Minibinder variants against bacterial methionine synthase

Target, bacterial methionine synthase: MVKDGLTIVDEYLIPALDVVGRKYERGEIFLPQLIQSAETVKSAFIVIKENMNLEEEKQVSKGKIILATVKGDIHDIGKNIVKIILENYGFDIIDLGKDVPIANIVETAKKENIKLVGLSALMTTTVKSMEDTIKSLRENKVKCKIFVGGAVLNQEYADMIKADYYAKDAQEAVKIAQNLFKDINE

Starting binder: SNLALRNLKVAIEMIEALRGVYRDLKQAERDLAKYERKAAEATDPGEKARNEATVRELKDLIRNLIRLAAEGFRDLIMQLRRMIAAARQ

Predicted complex (target, then binder):
């Protein structure tokens, strides 16, 4: 049953999702079709998971990370995806949410002795808020590294606003966290 | 430890997060239509300018939500591939 479920995922579901994703990126299908495909596959995942009859193991925390969507930006879905993936890799996430005041980020980072802060922005008009947040963390002498992400950012902008890292996707955010906390914990 | 169980739970959660992108996109489209009407109907120049700025901001948001959906979908596929690779070790 577990082997059959994984075979279904590997040989049927992943190839189908890959085709759908590429068609969406090429503009051949639109968001309703993308989501419909994902929902169909979710139903299959639920059945496969239920047939595994397995118990989940607890993980030891690898470190604590603040995630925030910057002040003025209320669209935090990309941050929520990064949160899900980082938690899967064993990190504890302090998710401050969206439209987060700069002071809240600084105060939480000090209070929780945070070593890594992730900032997101989805609108070009809020990249300034991201820059101001970074400046405030530095001015308040918070000893943390800062990664930035979001659809409106690239490596050049991240460098200009003096972020420590740019994460183009959730996997890069994982690599940043893993490298940082590996060095700290060793 | 059962990495396959954990990765399937993550995949389910990621699909639920992607559903949120679609809801935000639909709301942004409704808001765009609303503020386009408000900008067209405004008689005060200041009110008109504020509504037009909101229209531009909503158009940027819609574009970015479309890109975010593609990114989230790629992340989903990558997590599934990692699950398969781990299971075959």
């Amino acid at each position: 049953m577990v082997k059959d479920g994984l075979t279904i995922v590997d040989e049927y579901l992943i190839p189908a999702l890959d085709v759908v994703g590429r068609k969406y990126e090429r503009g051949e299908i639109f968001l309703p079709q993308l989501i419909q495909s994902a929902e169909t596959v979710k139903s299959a995942f639920i059945v496969i998971k239920e047939n595994m009859n397995l118990e989940e193991e607890k993980q030891v925390s690898k470190g604590k990370i603040i995630l925030a969507t910057v002040k003025g930006d209320i669209h935090d879905i990309g941050k929520n995806i990064v949160k899900i993936i980082l938690e899967n890799y064993g990190f504890d996430i302090i998710d401050l949410g969206k439209d987060v005041p700069i002071a809240n980020i600084v105060e939480t980072a000090k209070k929780e002795n945070i070593k890594l802060v992730g900032l997101s922005a989805l609108m070009t008009t809020t990249v300034k808020s991201m820059e101001d947040t970074i400046k405030s963390l530095r001015e308040n002498k918070v000893k943390c590294k800062i990664f930035v992400g979001g659809a409106v950012l690239n490596q050049e902008y991240a460098d200009m606003i003096k972020a420590d890292y740019y994460a183009k996707d959730a996997q890069e955010a994982v690599k940043i966290a893993q490298n940082l906390f590996k060095d700290i914990n060793e | 430890s059962n990495l396959a169980l954990r990765n399937l739970k993550v995949a389910i959660e990621m699909i639920e997060a992607l559903r949120g992108v679609y809801r935000d996109l639909k709301q942004a489209e409704r808001d765009l239509a609303k503020y386009e009407r408000k900008a067209a109907e405004a008689t005060d120049p200041g009110e008109k300018a504020r509504n037009e700025a909101t229209v531009r901001e909503l158009k940027d948001l819609i574009r970015n939500l479309i890109r975010l959906a593609a990114e989230g979908f790629r992340d989903l596929i990558m997590q599934l591939r990692r699950m398969i690779a781990a299971a075959r070790q």

All structures and effects on binding described here are computed predictions, not measurements.

1. The first trial changes binder isoleucine 15 to serine and arginine 82 to methionine. Ile15 rests against target Ala38, Glu39, Lys42 and Phe45, while Arg82 hydrogen-bonds to target Tyr89. Predicted binding is about the same, so the starting design remains the baseline. Ser15 keeps only the Ala38 contact and Met82 loses the hydrogen bond, suggesting that neither original side chain is essential.

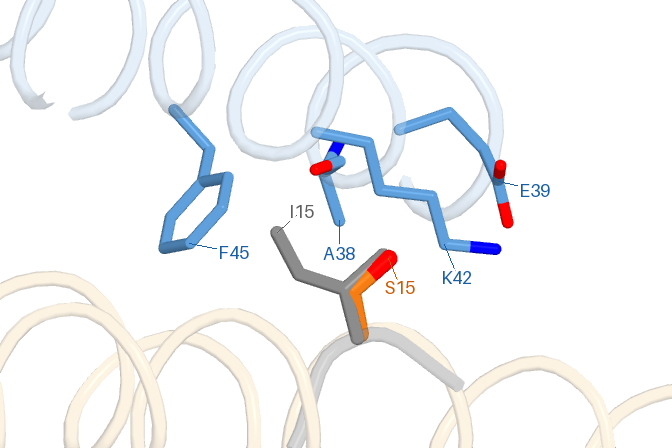
Isoleucine 15 (gray) to serine (orange), with target Ala38, Glu39, Lys42 and Phe45 in blue. Only one of the repeated predictions is pictured each time, with dashes for its possible hydrogen bonds; the text goes by what most predictions agree on, which may be fewer bonds.

2. This trial mutates isoleucine 15 to tryptophan and arginine 88 to lysine. Ile15 lies along the target helix bearing Phe45, and Arg88 forms a salt bridge with target Asp10. The variant is a poorer predicted binder and is dropped. Lys88 preserves the bridge, whereas Trp15 hydrogen-bonds to the backbone of target Ala38 but loses Phe45. Since serine loses that contact without evident cost, tryptophan's bulk is the likelier problem.

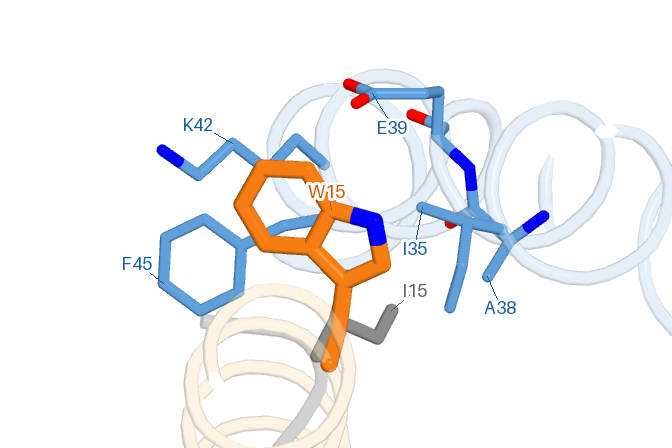
Isoleucine 15 to tryptophan, beside target Ala38, Glu39, Lys42 and Phe45.

3. In the binder's second helix, the mutations are phenylalanine 73 to asparagine and isoleucine 84 to lysine. Phe73 sits among target Leu17, Val20, Gly21 and Leu34, and Ile84 meets target Leu6, Val9 and Asp10. A far poorer predicted binder results, and it is discarded. Asn73 retains Leu34 and hydrogen-bonds to the Leu17 backbone, while Lys84 forms a salt bridge with Asp10. These polar links probably cannot replace the lost hydrophobic packing, though either mutation could dominate.

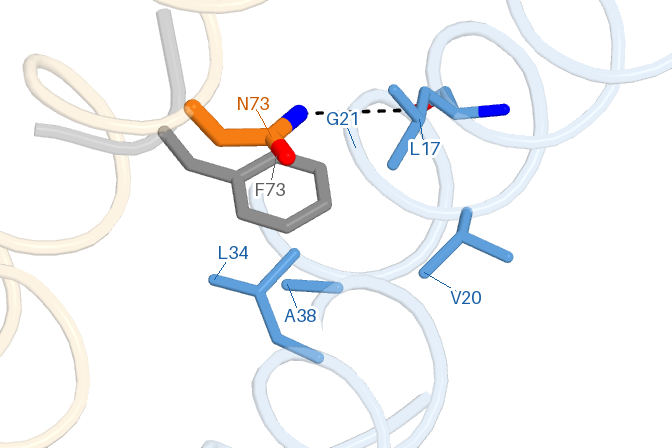
Phenylalanine 73 to asparagine, among target Leu17, Val20, Gly21 and Leu34.

4. Alanine 4 to methionine is paired with glutamate 57 to tyrosine. Ala4 touches target Met52, while Glu57 contacts target Met123 and hydrogen-bonds to Thr125. The variant is a comparable predicted binder, and the baseline stands. Met4 additionally reaches target Gly5 and Leu6, and Tyr57 moves the hydrogen bond to target His75. Losses elsewhere, including at target Tyr24, may offset the gains.

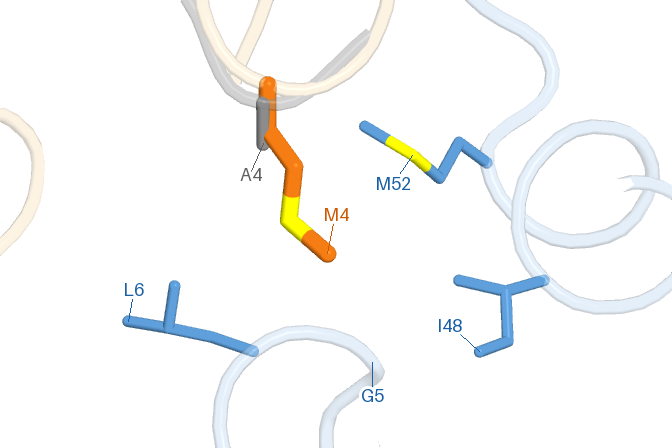
Alanine 4 to methionine, near target Gly5, Leu6 and Met52.

5. Here the mutations are serine 1 to arginine and leucine 68 to phenylalanine. Ser1, at the binder's tip, has no consistent partner, and Leu68 leans on target Ile77. The pair makes a poorer predicted binder and is not kept. Arg1 only grazes target Leu54, while Phe68 leaves Ile77 for target Leu122 and Ala151. A large, rigid ring may fit this site badly, although its effect is not isolated.

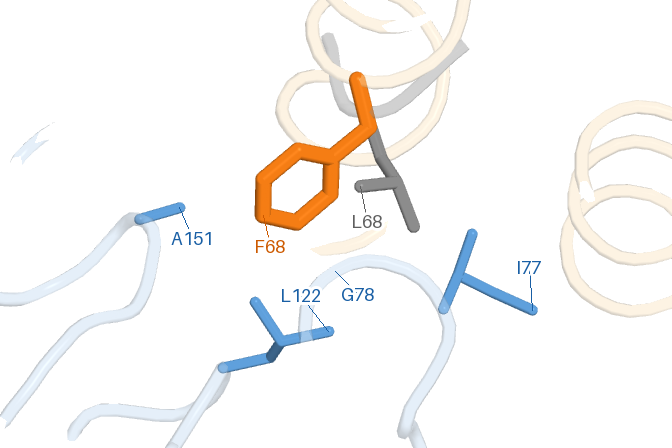
Leucine 68 to phenylalanine, with target Ile77, Gly78, Leu122 and Ala151.

6. This trial changes arginine 19 to lysine and aspartate 75 to tyrosine. Arg19 forms a salt bridge with target Glu39, close to the like-charged Lys42, and Asp75 skims target Ile81. As a predicted binder the variant is level with the baseline, which stays. Lys19 keeps both charge interactions and adds target Ile35, while Tyr75 meets target Ile85 and hydrogen-bonds to Asn88. Conserving the charge plausibly makes lysine acceptable, but the added contacts bring no evident benefit.

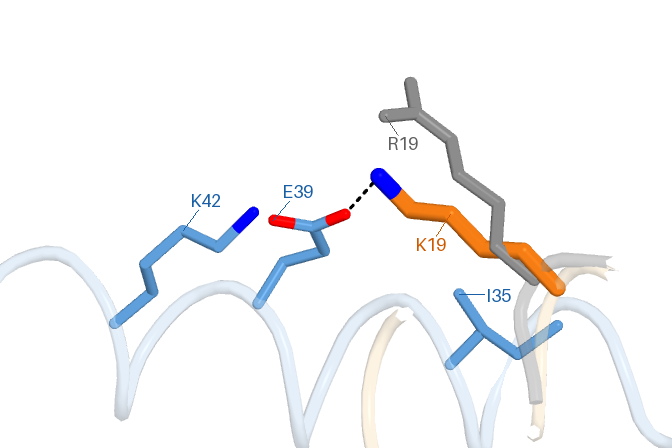
Arginine 19 to lysine, facing target Ile35, Glu39 and Lys42.

7. Two neighbours change, leucine 65 to methionine and isoleucine 66 to glutamate. Leu65 brushes target Leu122, and Ile66 lies against target Tyr24, also hydrogen-bonding to it through the binder backbone. Predicted binding hardly moves, so neither mutation is retained. Met65 reaches target His75. Glu66 loses the packing but keeps the hydrogen bond, which presumably needs no particular side chain.

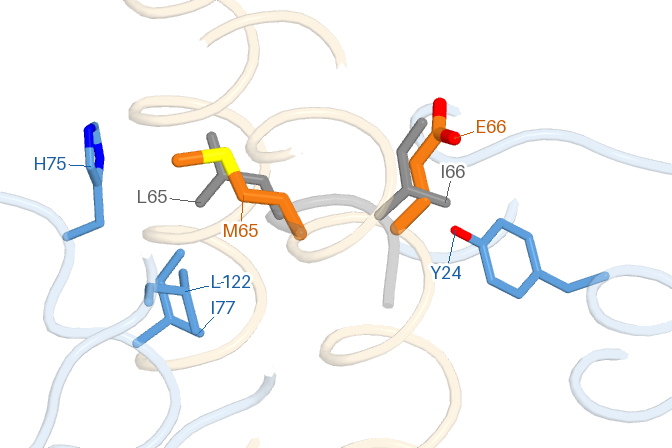
Leucine 65 to methionine and isoleucine 66 to glutamate, near target Tyr24, His75 and Leu122.

8. Leucine 68 to glutamate comes with glutamine 79 to leucine. Leu68 contacts target Ile77, and Gln79 scarcely reaches target Asn88. This variant is a better predicted binder and becomes the baseline. Glu68 hydrogen-bonds to the backbone of target Gly78 and Ala151 and nestles against Leu122 and Ala151, while Leu79 remains peripheral. A carboxylate suits exposed backbone amides and leucine favors a helix, so either mutation could contribute.

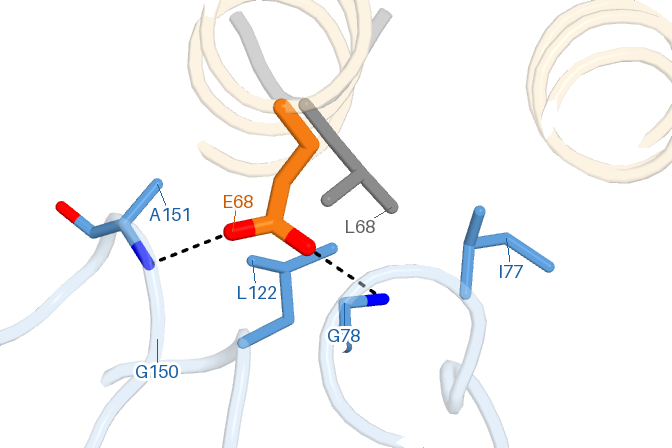
Leucine 68 to glutamate, with target Ile77, Gly78, Leu122 and Ala151.

9. In the binder's first helix, the mutations are valine 10 to alanine and valine 21 to glycine. Val10 touches target Ile84 and Asn88, and Val21 touches target Leu31 and Ile77. The result is a better predicted binder, and both mutations join the baseline. Ala10 keeps only Asn88, and Gly21 just grazes Ile77. Elsewhere, binder Met14 gains target Ile81 and binder Tyr22 gains target Ile35. Smaller residues may let the helix settle differently, but the contacts do not clearly explain the improvement.

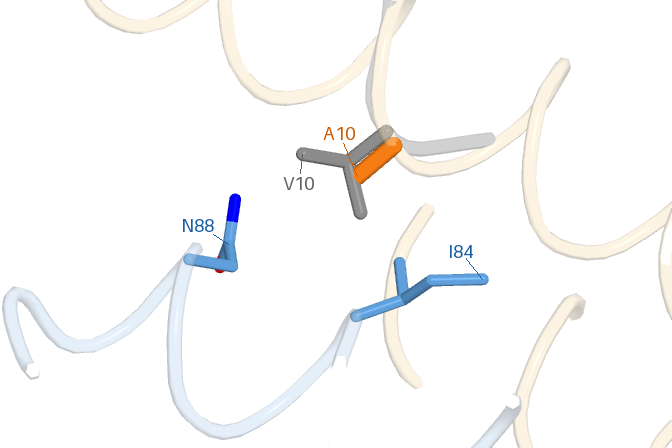
Valine 10 to alanine, beside target Ile84 and Asn88.

10. This trial combines leucine 25 to valine with isoleucine 66 to glutamate. Both original residues lightly touch target Leu31, and Ile66 also brushes target Tyr24. The variant is neither a better nor a poorer predicted binder, and the baseline holds. Val25 settles against Leu31, while Glu66 stays marginal. Both positions probably contribute little.

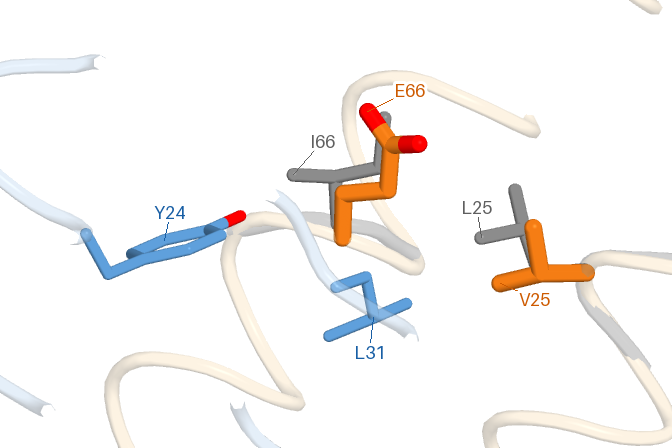
Leucine 25 to valine and isoleucine 66 to glutamate, near target Tyr24 and Leu31.

11. Leucine 8 to alanine accompanies methionine 14 to valine. Leu8 sits among target Phe45, Ile48, Lys49 and Met52, and Met14 spans target Ile81, Ile84 and Ile85. Predicted binding stays similar, and the mutations are set aside. Ala8 retains only Phe45, and Val14 only Ile84. New contacts elsewhere, such as binder Ala17 with target Ile81, may compensate.

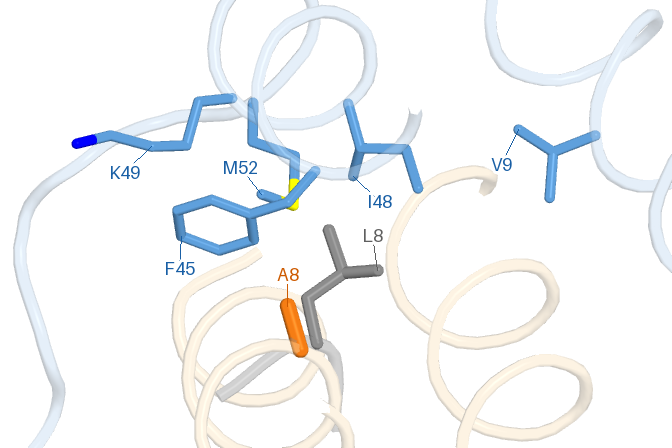
Leucine 8 to alanine, among target Phe45, Ile48, Lys49 and Met52.

12. The mutations here are leucine 25 to valine and glutamate 68 to leucine, its starting identity. Leu25 skims target Leu31, while Glu68 contacts target Ile77, Leu122 and Ala151 and makes its hydrogen bonds to the target backbone. An equivalent predicted binder results, leaving the baseline in place. Val25 remains marginal, and Leu68 fits against target Ile77, Gly78 and Leu122. The hydrogen bonds thus seem dispensable in this background, which cautions against crediting trial 8 to glutamate alone.

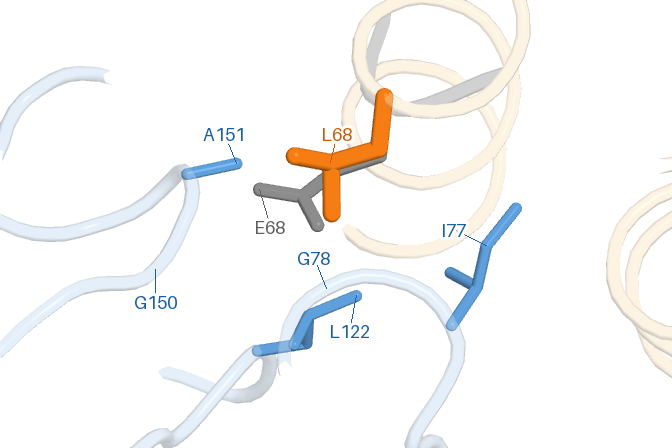
Glutamate 68 to leucine, with target Ile77, Gly78, Leu122 and Ala151.

13. This trial mutates asparagine 7 to isoleucine and leucine 8 to histidine. Asn7 hydrogen-bonds to target Asn88, and Leu8 covers the target patch from Phe45 to Met52. The variant is a similar predicted binder and is not adopted. Both new side chains touch Phe45, and His8 also keeps target Lys49. Isoleucine's packing may make up for the contacts given away.

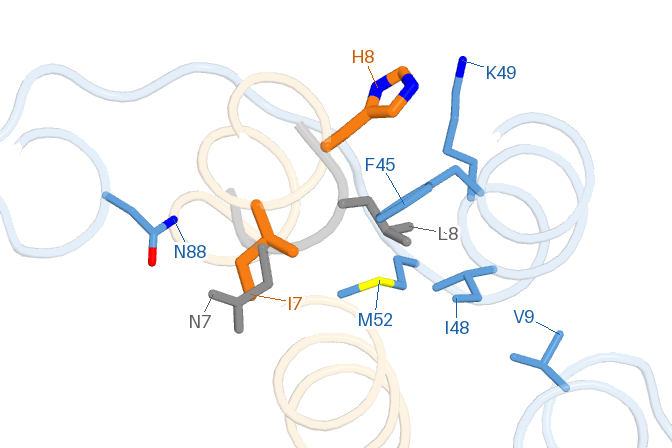
Asparagine 7 to isoleucine and leucine 8 to histidine, near target Phe45, Lys49 and Asn88.

14. Arginine 6 to alanine is tested with methionine 78 to glutamine. Arg6 touches target Gln59 and hydrogen-bonds to the Asn88 backbone, while Met78 rests on target Gln171. Predicted binding is essentially unchanged, and the baseline stays. Ala6 and Gln78 make only glancing contact with Asn88 and Gln171 respectively, suggesting that the original interactions matter little.

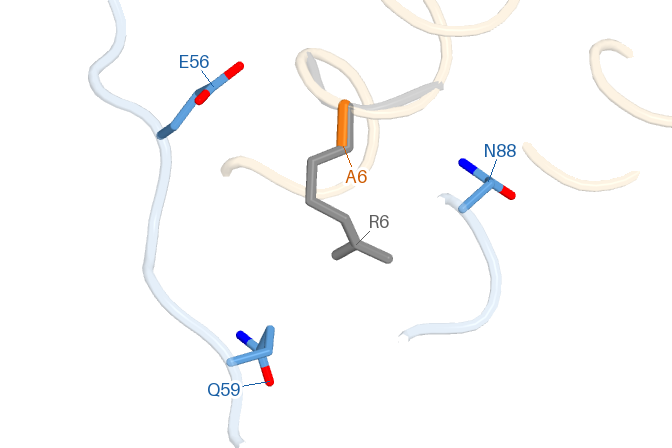
Arginine 6 to alanine, beside target Glu56, Gln59 and Asn88.

15. Methionine 14 to isoleucine is combined with arginine 19 to lysine. Met14 lies across target Ile81, Ile84 and Ile85, and Arg19 pairs with target Glu39. The variant is on a par with the baseline as a predicted binder and is not kept. Ile14 touches only Ile84, as valine does at that position, and Lys19 preserves the salt bridge. Methionine's longer reach appears unnecessary.

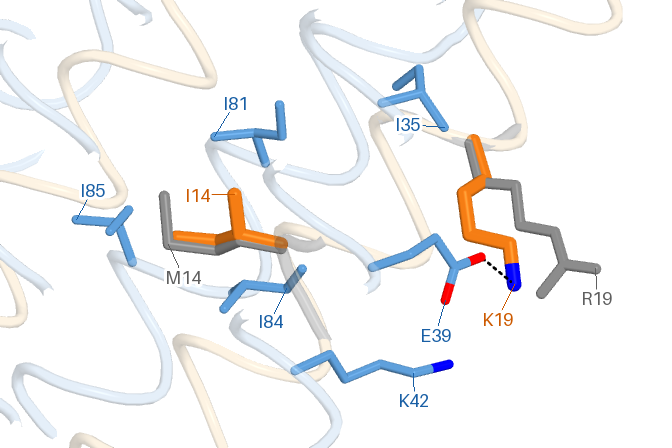
Methionine 14 to isoleucine and arginine 19 to lysine, with target Glu39, Ile81, Ile84 and Ile85.

The best design overall comes from trial 9 and is a far better predicted binder than the start. It carries valine 10 to alanine, valine 21 to glycine, leucine 68 to glutamate and glutamine 79 to leucine.

Final binder: SNLALRNLKAAIEMIEALRGGYRDLKQAERDLAKYERKAAEATDPGEKARNEATVRELKDLIRNLIREAAEGFRDLIMLLRRMIAAARQ

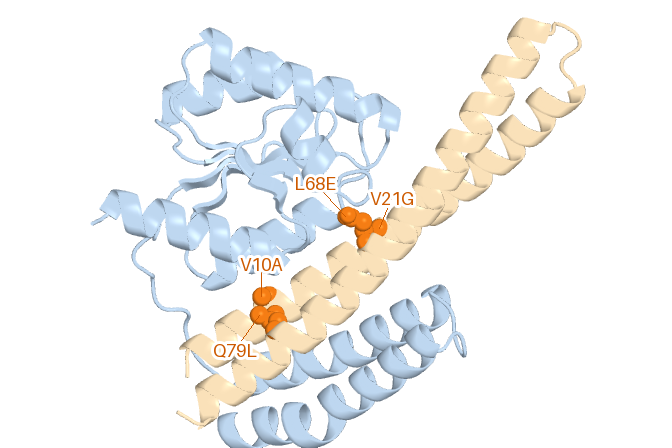
The final complex, with the target pale blue, the binder pale orange and the side chains that differ from the start as orange spheres.

Against this target, the predictions favor hydrophobic anchors on the binder's second helix: Phe73 against target Leu17, Val20 and Leu34, and Ile84 against target Leu6 and Val9. Making both polar causes the largest predicted loss. Binder Ile12 and Leu80 also cover target Phe45 in the final model, though neither is varied. Positive residues at binder positions 19 and 88 pair with target Glu39 and Asp10, but removing those charges is untested.

The predictions also favor small residues at binder positions 10 and 21, and Glu68 with Leu79, each supported only as a pair. Position 68 accepts leucine too, and positions 8, 14, 25 and 66 tolerate the substitutions tried. Bulky aromatics at 15 and 68 are best avoided, since each appears in a poorer predicted binder, and extra contacts alone do not reliably improve predicted binding.